# Antibody variants against muconolactone Delta-isomerase

The target was muconolactone Delta-isomerase from Actinomycetota, an enzyme involved in the breakdown of aromatic compounds. The modelled site ran along a helix bearing both charged and nonpolar side chains, and extended over neighbouring loops, strands and a second helix.

Target sequence: MDFLVEFAVTLPPGMRLPERRALLARERTRGLELREAGILDRIWRLPGRNANVGVWTVPDTEALHEAVTSLPLWPYAEVSVTALAPHPLERDPAVE

The binder was an antibody Fv with a heavy chain (HC) and a light chain (LC), each numbered sequentially as shown.

Starting design: VH: QVQLVQSGAEVKKPGASVKVSCKASGYLDPLLAMHWVRQAPGQGLEWMGRIVARFNVKKYAPRLQDRVTMTRDTSTSTVYMELSSLRSEDTAVYYCARFSYGEGAYWGQGTTVTVSS VL: DVVMTQSPLSLPVTLGQPASISCKSSQSVVYQGENTYLNWFQQRPGQSPRRLIYWLSTRDSGVPDRFSGSGSGTDFTLKISRVEAEDVGVYYCMQDLQTPWTFGQGTRLEIK

Predicted starting complex, target first:
């Protein structure tokens, strides 16, 4: 199943710089791992916000939750999820 | 510190199937994919597909989609690649591989599959 | 599928001299003008492949700094600043922007 996931981050204002850098480095590494696995397909920055939107491909909502909450930034994130279905314009009907 | 250990070499006749195993020794991140890549003698590398064992989610190369099946046994930390309807051009070394960023890439030792009439 | 084309296919090099391997993709492997999903692998004789470089120019752990990757869009280069005897083998470029992942045909590096 495909999900459109918006991930908006607000870090605590008192977070020390070395801690912030370590957290963001772990976030980047985890994001790359999820993309490598094909769980995180595509991702875009949302201009003007500390936020991104991505297409996530997992079997169900429990898998989505496990994958999204594996991100180090998850405790600081507001997440919105929209389930997606295949659209005929994207696929040849004969291939389905 | 993860090692990927594959099953031994196989000799098959055309039309048969082969199932290659890849067992991880040590901790595997449950969300990382295991990839399968093959190499025909004297040839380059061909990506066959991947499996995320935790979710049993698979993606196959379109050229092989009708003949390849990837499965897992989570109790033994093992993934399998099965290729059916074997042809002589399927003669190759088959590798499992796990790619990690920061810890490098891990490859199995390879499994030679020979398809001969 | 993204076709990856390497040149040269055979590269004899004198020990201690630089080497350069070209790779071209049939379409861009750049994600949204940001990251380039281009990798380089080394395969020494009788061994499994080893990743050298990912994301165009990032060296993998334990890879000597004499290896460097560069390029843009569809044209990529692996450079070895000073070839050592242990560098003998076949080098592959690979794109991982989209499935199926695809490799170049390989470049065989030999000491002449």
């Amino acid at each position: 199943m495909d999900f459109l996931v918006e991930f908006a981050v607000t870090l605590p204002p008192g977070m020390r710089l070395p801690e912030r850098r370590a957290l963001l480095a772990r976030e980047r590494t985890r994001g790359l791992e999820l993309r490598e696995a094909g769980i995180l397909d595509r991702i875009w920055r949302l201009p003007g916000r500390n936020a991104n939107v991505g297409v996530w491909t997992v079997p169900d909502t429990e898998a989505l939750h496990e994958a999204v909450t594996s991100l180090p930034l998850w405790p600081y994130a507001e997440v919105s999820v929209t389930a997606l279905a295949p659209h005929p314009l994207e696929r040849d009907p004969a291939v389905e | 510190q993860v090692q990927l250990v594959q099953s031994g070499a196989e000799v098959k006749k055309p039309g048969a199937s082969v199932k290659v195993s890849c067992k991880a020794s040590g901790y595997l991140d449950p969300l990382l994919a295991m990839h399968w890549v093959r190499q025909a003698p004297g040839q380059g590398l061909e990506w066959m597909g991947r499996i995320v064992a935790r979710f049993n989610v698979k993606k196959y190369a379109p050229r092989l989609q009708d003949r390849v099946t990837m499965t897992r046994d989570t109790s033994t930390s093992t993934v399998y690649m099965e290729l059916s309807s074997l042809r002589s051009e399927d003669t190759a070394v088959y590798y499992c591989a796990r790619f990690s960023y920061g810890e490098g890439a891990y490859w199995g030792q390879g499994t030679t599959v020979t398809v001969s009439s | 599928d993204v076709v990856m084309t390497q040149s040269p296919l055979s590269l004899p090099v004198t020990l201690g001299q630089p080497a350069s391997i070209s790779c071209k993709s049939s379409q861009s492997v750049v994600y949204q003008g940001e990251n380039t999903y281009l990798n380089w692998f080394q395969q020494r004789p009788g061994q499994s492949p080893r990743r050298l470089i990912y994301w165009l120019s990032t060296r993998d752990s334990g890879v000597p700094d004499r290896f460097s990757g560069s390029g843009s869009g569809t044209d990529f280069t692996l450079k070895i600043s000073r070839v050592e005897a242990e560098d003998v083998g076949v080098y592959y470029c690979m794109q991982d922007l989209q499935t199926p992942w695809t490799f170049g045909q390989g470049t065989r590096l030999e000491i002449k």

All structures and outcomes here came from computational prediction, and real binding may differ. Each trial made one mutation in the working design, the best variant up to that point, and was judged against it.

## The helix face around target Arg35 and Glu36

Trial 1 changed LC tyrosine 37 to leucine and was predicted to stabilize the complex greatly. The tyrosine had lain against target Arg35 and hydrogen-bonded to it, whereas leucine only grazed it. Elsewhere, HC Ser100 and the backbone of HC Gly102 gained hydrogen bonds to target Glu33, HC Leu31 met target Glu66, and HC Phe99 eased away from target Glu36. The smaller side chain may have let the antibody settle into a better position. The mutation was kept.

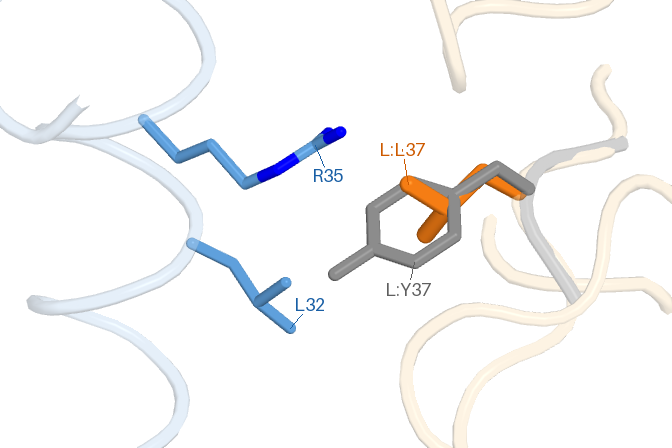
LC tyrosine 37 (gray) to leucine (orange) beside target Leu32 and Arg35 (blue), with the old binder laid onto the new pose. Each close-up shows one of several predicted models, with close polar atoms joined by dashes; the text goes by what most predictions agree on, which may be fewer bonds.

In trial 2, LC tyrosine 31 to glutamine was predicted to impair binding severely. The ring had covered target Leu32 and Arg35, but glutamine reached only Leu32, and the backbone of LC Leu97 lost its hydrogen bond to that arginine. A flat ring probably supported the long arginine side chain better than a flexible amide could. Tyrosine stayed.

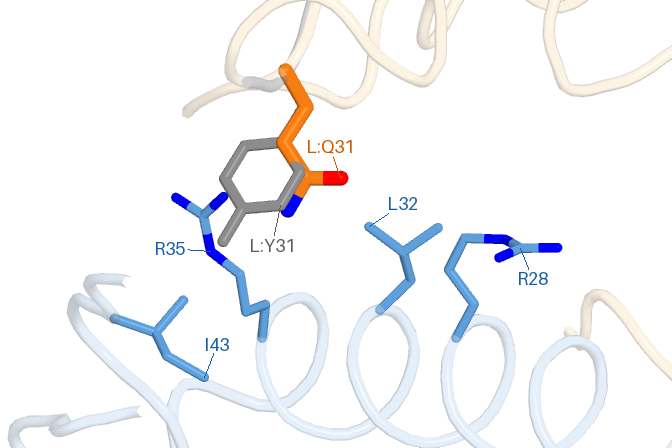
LC tyrosine 31 to glutamine, with target Arg28, Leu32, Arg35 and Ile43.

Trial 3, HC phenylalanine 99 to tryptophan, was expected neither to help nor to hurt. Both rings made only glancing contact with target Glu36, so the added bulk apparently found little to engage, although HC Arg54 gained packing against target Glu66. The working design was unchanged.

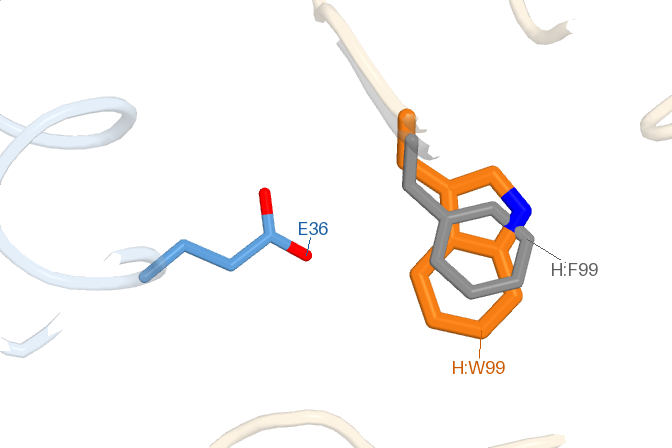
HC phenylalanine 99 to tryptophan, near target Glu36.

Trial 4 mutated LC aspartate 96 to threonine, which was predicted to improve binding. Aspartate had held a negative charge close to the negative target Glu36. Threonine hydrogen-bonded to that glutamate instead, plausibly turning a repulsion into an attraction. HC Tyr101 also shifted its packing from target Leu32 to Thr29. The threonine entered the working design.

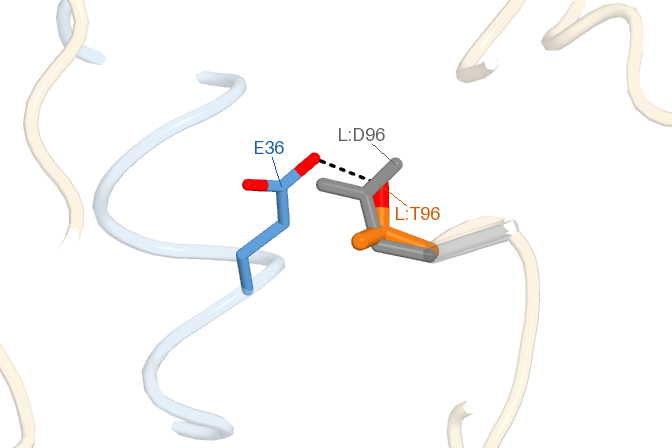
LC aspartate 96 to threonine, beside target Glu36.

## HC CDR1 and CDR2

In trial 5, HC arginine 54 to lysine was predicted to be harmless. Either positive side chain formed a salt bridge with target Glu66, and the loss of HC Phe55 packing against that glutamate carried no evident cost. With nothing gained, arginine was retained.

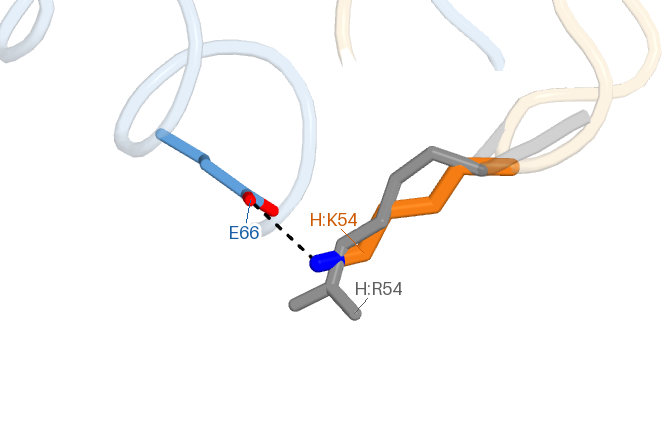
HC arginine 54 to lysine, beside target Glu66.

Trial 6 changed HC leucine 31 to lysine and left predicted binding about the same. Leucine had touched target Leu34 and Glu66; lysine kept only the latter contact and brought its positive charge near target Arg30. New packing by HC Ala33, Val52 and Phe55, against target Ala37, Ile39 and Ala67 respectively, may have offset this. The mutation was not adopted.

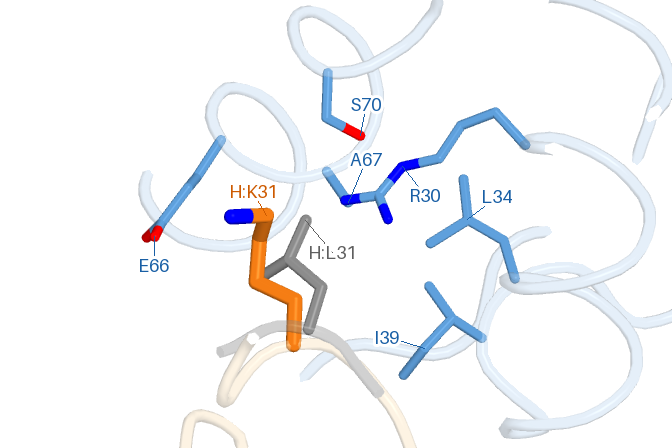
HC leucine 31 to lysine, among target residues including Arg30, Leu34 and Glu66.

HC arginine 50 to tryptophan, in trial 7, was predicted to destabilize the complex. Arginine had rested on target Ala37 and hydrogen-bonded to the backbone of target Glu36 and Ala37. Tryptophan lay against target Ala37 and Gly38 without those bonds. Backbone carbonyls at a helix end are good partners for arginine, and packing alone seemed a poor substitute. Arginine stayed.

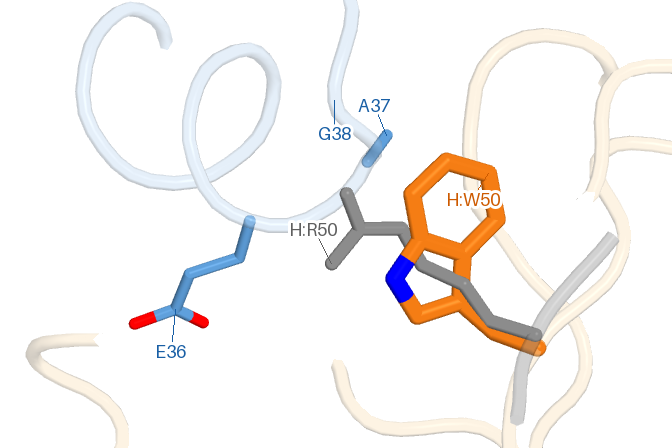
HC arginine 50 to tryptophan, with target Glu36, Ala37 and Gly38.

## The LC and HC sides of the site

Trial 8, LC asparagine 35 to arginine, was predicted to be neutral. Both side chains leaned on target Leu32, and the added charge found no new partner. The working design kept asparagine.

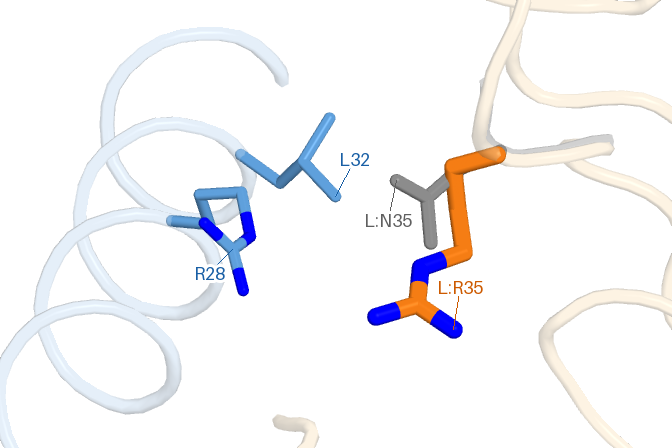
LC asparagine 35 to arginine, near target Arg28 and Leu32.

In trial 9, HC phenylalanine 55 to lysine was predicted to be very harmful. The ring had nestled among target Ile39, Val58, Pro59, Ala63 and Glu66, while lysine merely brushed Pro59. This largely nonpolar patch probably needed a broad hydrophobic partner, and packing gained elsewhere did not make up for losing one. The mutation was discarded.

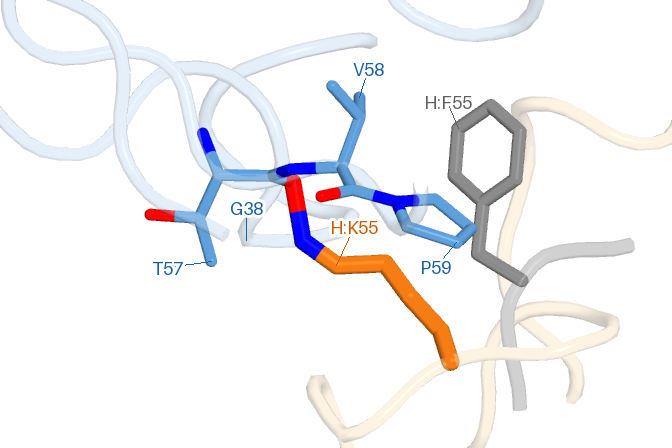
HC phenylalanine 55 to lysine near target Gly38, Thr57, Val58 and Pro59, with the old binder laid onto the new pose.

Trial 10 changed HC histidine 35 to tyrosine and was expected to make little difference. Histidine had lacked a consistent target contact. Tyrosine hydrogen-bonded to the backbone of target Glu36, but HC Arg50 lost its own bond there, suggesting that one donor had simply replaced another. Histidine was retained.

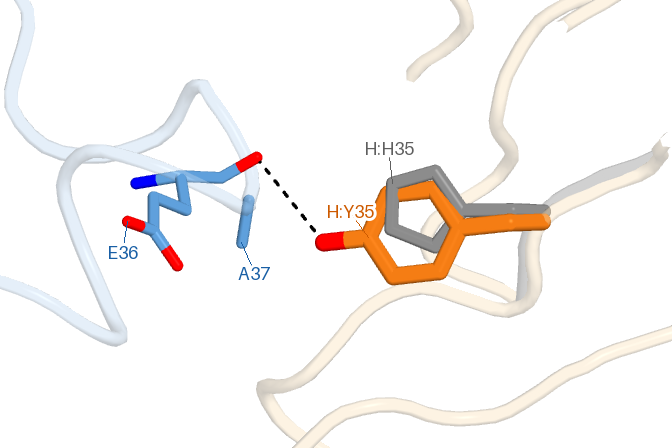
HC histidine 35 to tyrosine, beside target Glu36 and Ala37.

Trial 11, LC tyrosine 31 to serine, was expected to hurt. Where tyrosine had covered target Leu32 and Arg35, serine scarcely reached Leu32, and LC Gln32 lost its hydrogen bond to the backbone of target Ile43. As with glutamine, losing the ring was the likely cause, though the contacts did not explain why glutamine fared worse. Tyrosine again stayed.

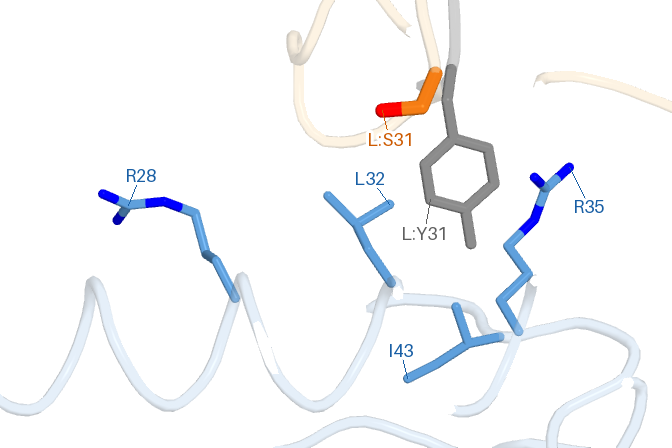
LC tyrosine 31 to serine, with target Arg28, Leu32, Arg35 and Ile43.

## HC CDR2 along target Pro59 and Glu66

In trial 12, HC valine 57 to methionine was predicted to stabilize the complex. Valine had only skimmed target Pro59, whereas methionine lay across target Ile39, Thr57 and Pro59. Its longer, flexible side chain apparently reached nonpolar surface that valine could not, outweighing the loss of the hydrogen bond from HC Arg50 to the target Glu36 backbone. Methionine was carried forward.

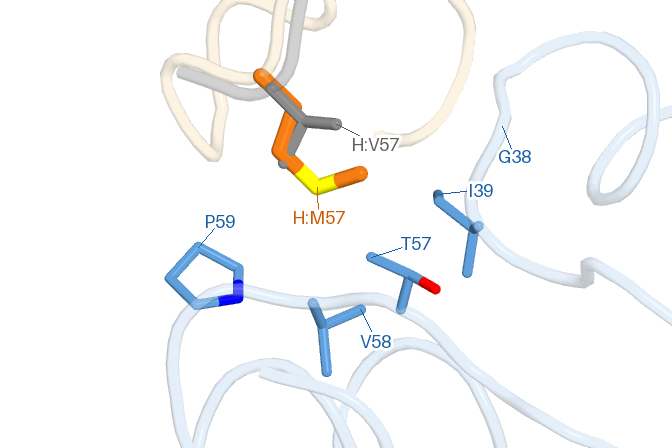
HC valine 57 to methionine, among target residues including Ile39, Thr57 and Pro59.

Trial 13 repeated HC arginine 54 to lysine in the new working design, and it was again predicted to be harmless. Both residues packed against target Glu66 and formed a salt bridge with it, suggesting that either positive group could serve. Arginine remained.

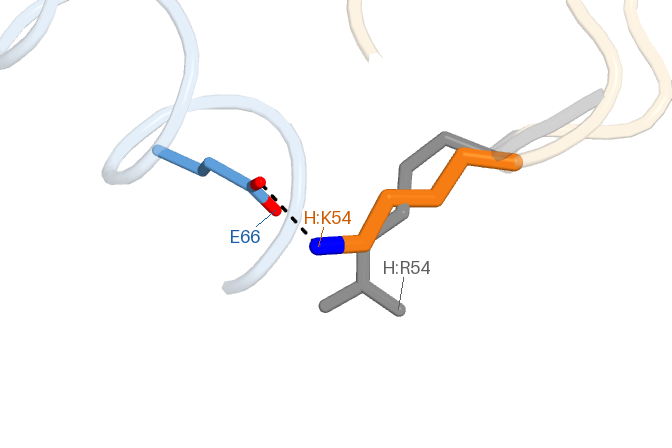
HC arginine 54 to lysine, with target Glu66.

## The CDR1 loops and LC CDR2

Trial 14, LC leucine 37 to methionine, had little effect on predicted stability. Leucine had lightly touched target Leu32, Arg35 and Glu36, while methionine settled against Leu32. Both are nonpolar and less bulky than the original tyrosine, consistent with a position where leaving room mattered most. Leucine was kept.

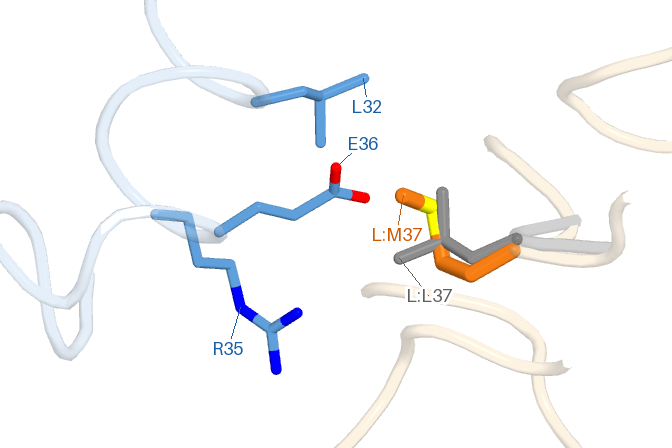
LC leucine 37 to methionine, near target Leu32, Arg35 and Glu36.

In trial 15, LC glutamate 34 to glycine was predicted to be harmless. Glutamate had lain alongside target Arg28 in a salt bridge, and glycine made almost no contact. The pair may have contributed little, as is common for salt bridges that compete with water. The working design was unchanged.

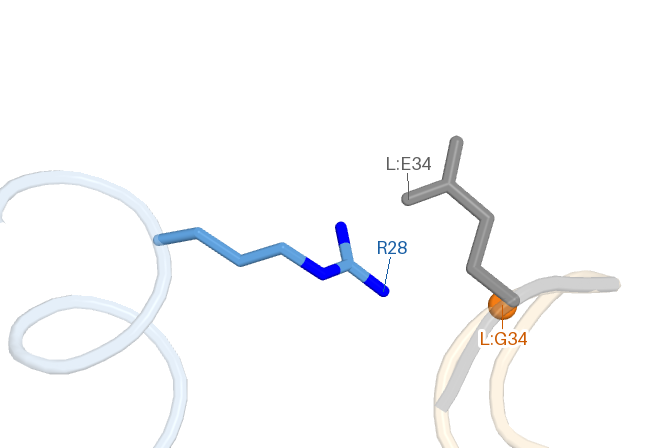
LC glutamate 34 to glycine, beside target Arg28.

Trial 16 changed HC leucine 31 to tryptophan and was predicted to impair binding. Tryptophan kept leucine's contacts with target Leu34, Glu66 and Ala67 and added Ile39 and Ser70, but HC Phe55 lost its packing against target Val58 and Glu66. The bulky ring may have crowded that phenylalanine in a way that leucine and lysine did not. The mutation was dropped.

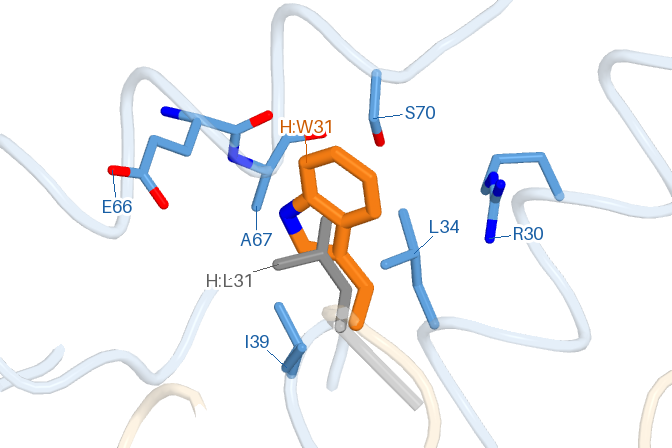
HC leucine 31 to tryptophan, with target Arg30, Leu34, Ile39, Glu66, Ala67 and Ser70.

LC tryptophan 55 to histidine, in trial 17, was expected neither to help nor to hurt. The smaller ring stayed on target Leu32 but let go of Thr29. Perhaps in compensation, LC Leu37 closed on target Leu32 and HC Arg50 regained its bond to the target Glu36 backbone. Tryptophan was retained.

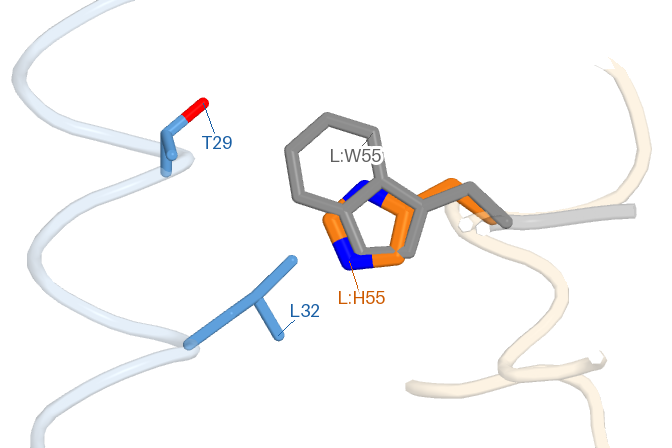
LC tryptophan 55 to histidine, near target Thr29 and Leu32.

Trial 18, LC tyrosine 31 to tryptophan, was predicted to be neutral. Tryptophan preserved the packing against target Leu32 and Arg35 and extended it to Arg28 and Ile43. Set beside glutamine and serine, this suggested that an aromatic face mattered here but that a larger one added little. Tyrosine remained.

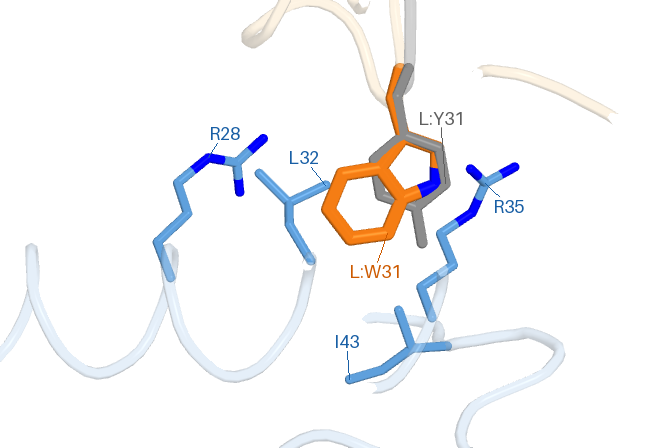
LC tyrosine 31 to tryptophan, with target Arg28, Leu32, Arg35 and Ile43.

## The whole interface

The best variant was the working design from trial 12, which combined LC tyrosine 37 to leucine, LC aspartate 96 to threonine and HC valine 57 to methionine. Together these were predicted to improve binding greatly over the start, and the interface was modelled with confidence.

Final design: VH: QVQLVQSGAEVKKPGASVKVSCKASGYLDPLLAMHWVRQAPGQGLEWMGRIVARFNMKKYAPRLQDRVTMTRDTSTSTVYMELSSLRSEDTAVYYCARFSYGEGAYWGQGTTVTVSS VL: DVVMTQSPLSLPVTLGQPASISCKSSQSVVYQGENTLLNWFQQRPGQSPRRLIYWLSTRDSGVPDRFSGSGSGTDFTLKISRVEAEDVGVYYCMQTLQTPWTFGQGTRLEIK

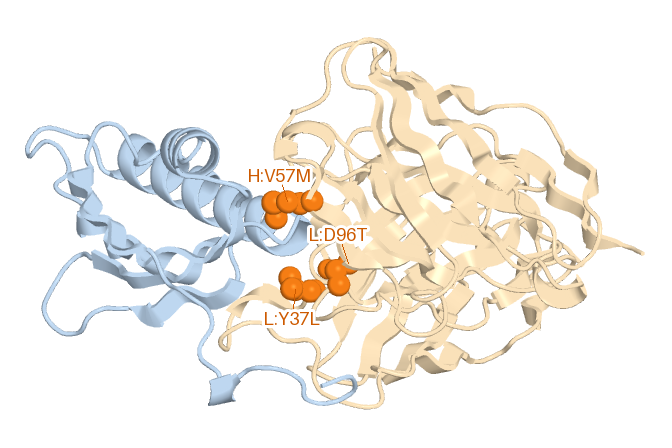
The final complex, with the target pale blue, the binder pale orange and the side chains that differ from the start as orange spheres.

The predictions favored aromatic residues on both sides of the site: phenylalanine at HC 55 on the patch around target Ile39 and Pro59, and tyrosine or tryptophan at LC 31 over target Leu32 and Arg35. Alongside these, they preferred a long nonpolar methionine at HC 57 and leucine or methionine at LC 37. Around target Glu36 and Ala37 they favored hydrogen-bond donors, with arginine at HC 50 for the backbone and uncharged threonine at LC 96 for the glutamate. Either arginine or lysine served at HC 54, opposite target Glu66.

The choices to avoid, by the same predictions, were tyrosine at LC 37, an acidic side chain at LC 96, tryptophan at HC 31 or HC 50, and polar, nonaromatic replacements for the rings at HC 55 and LC 31.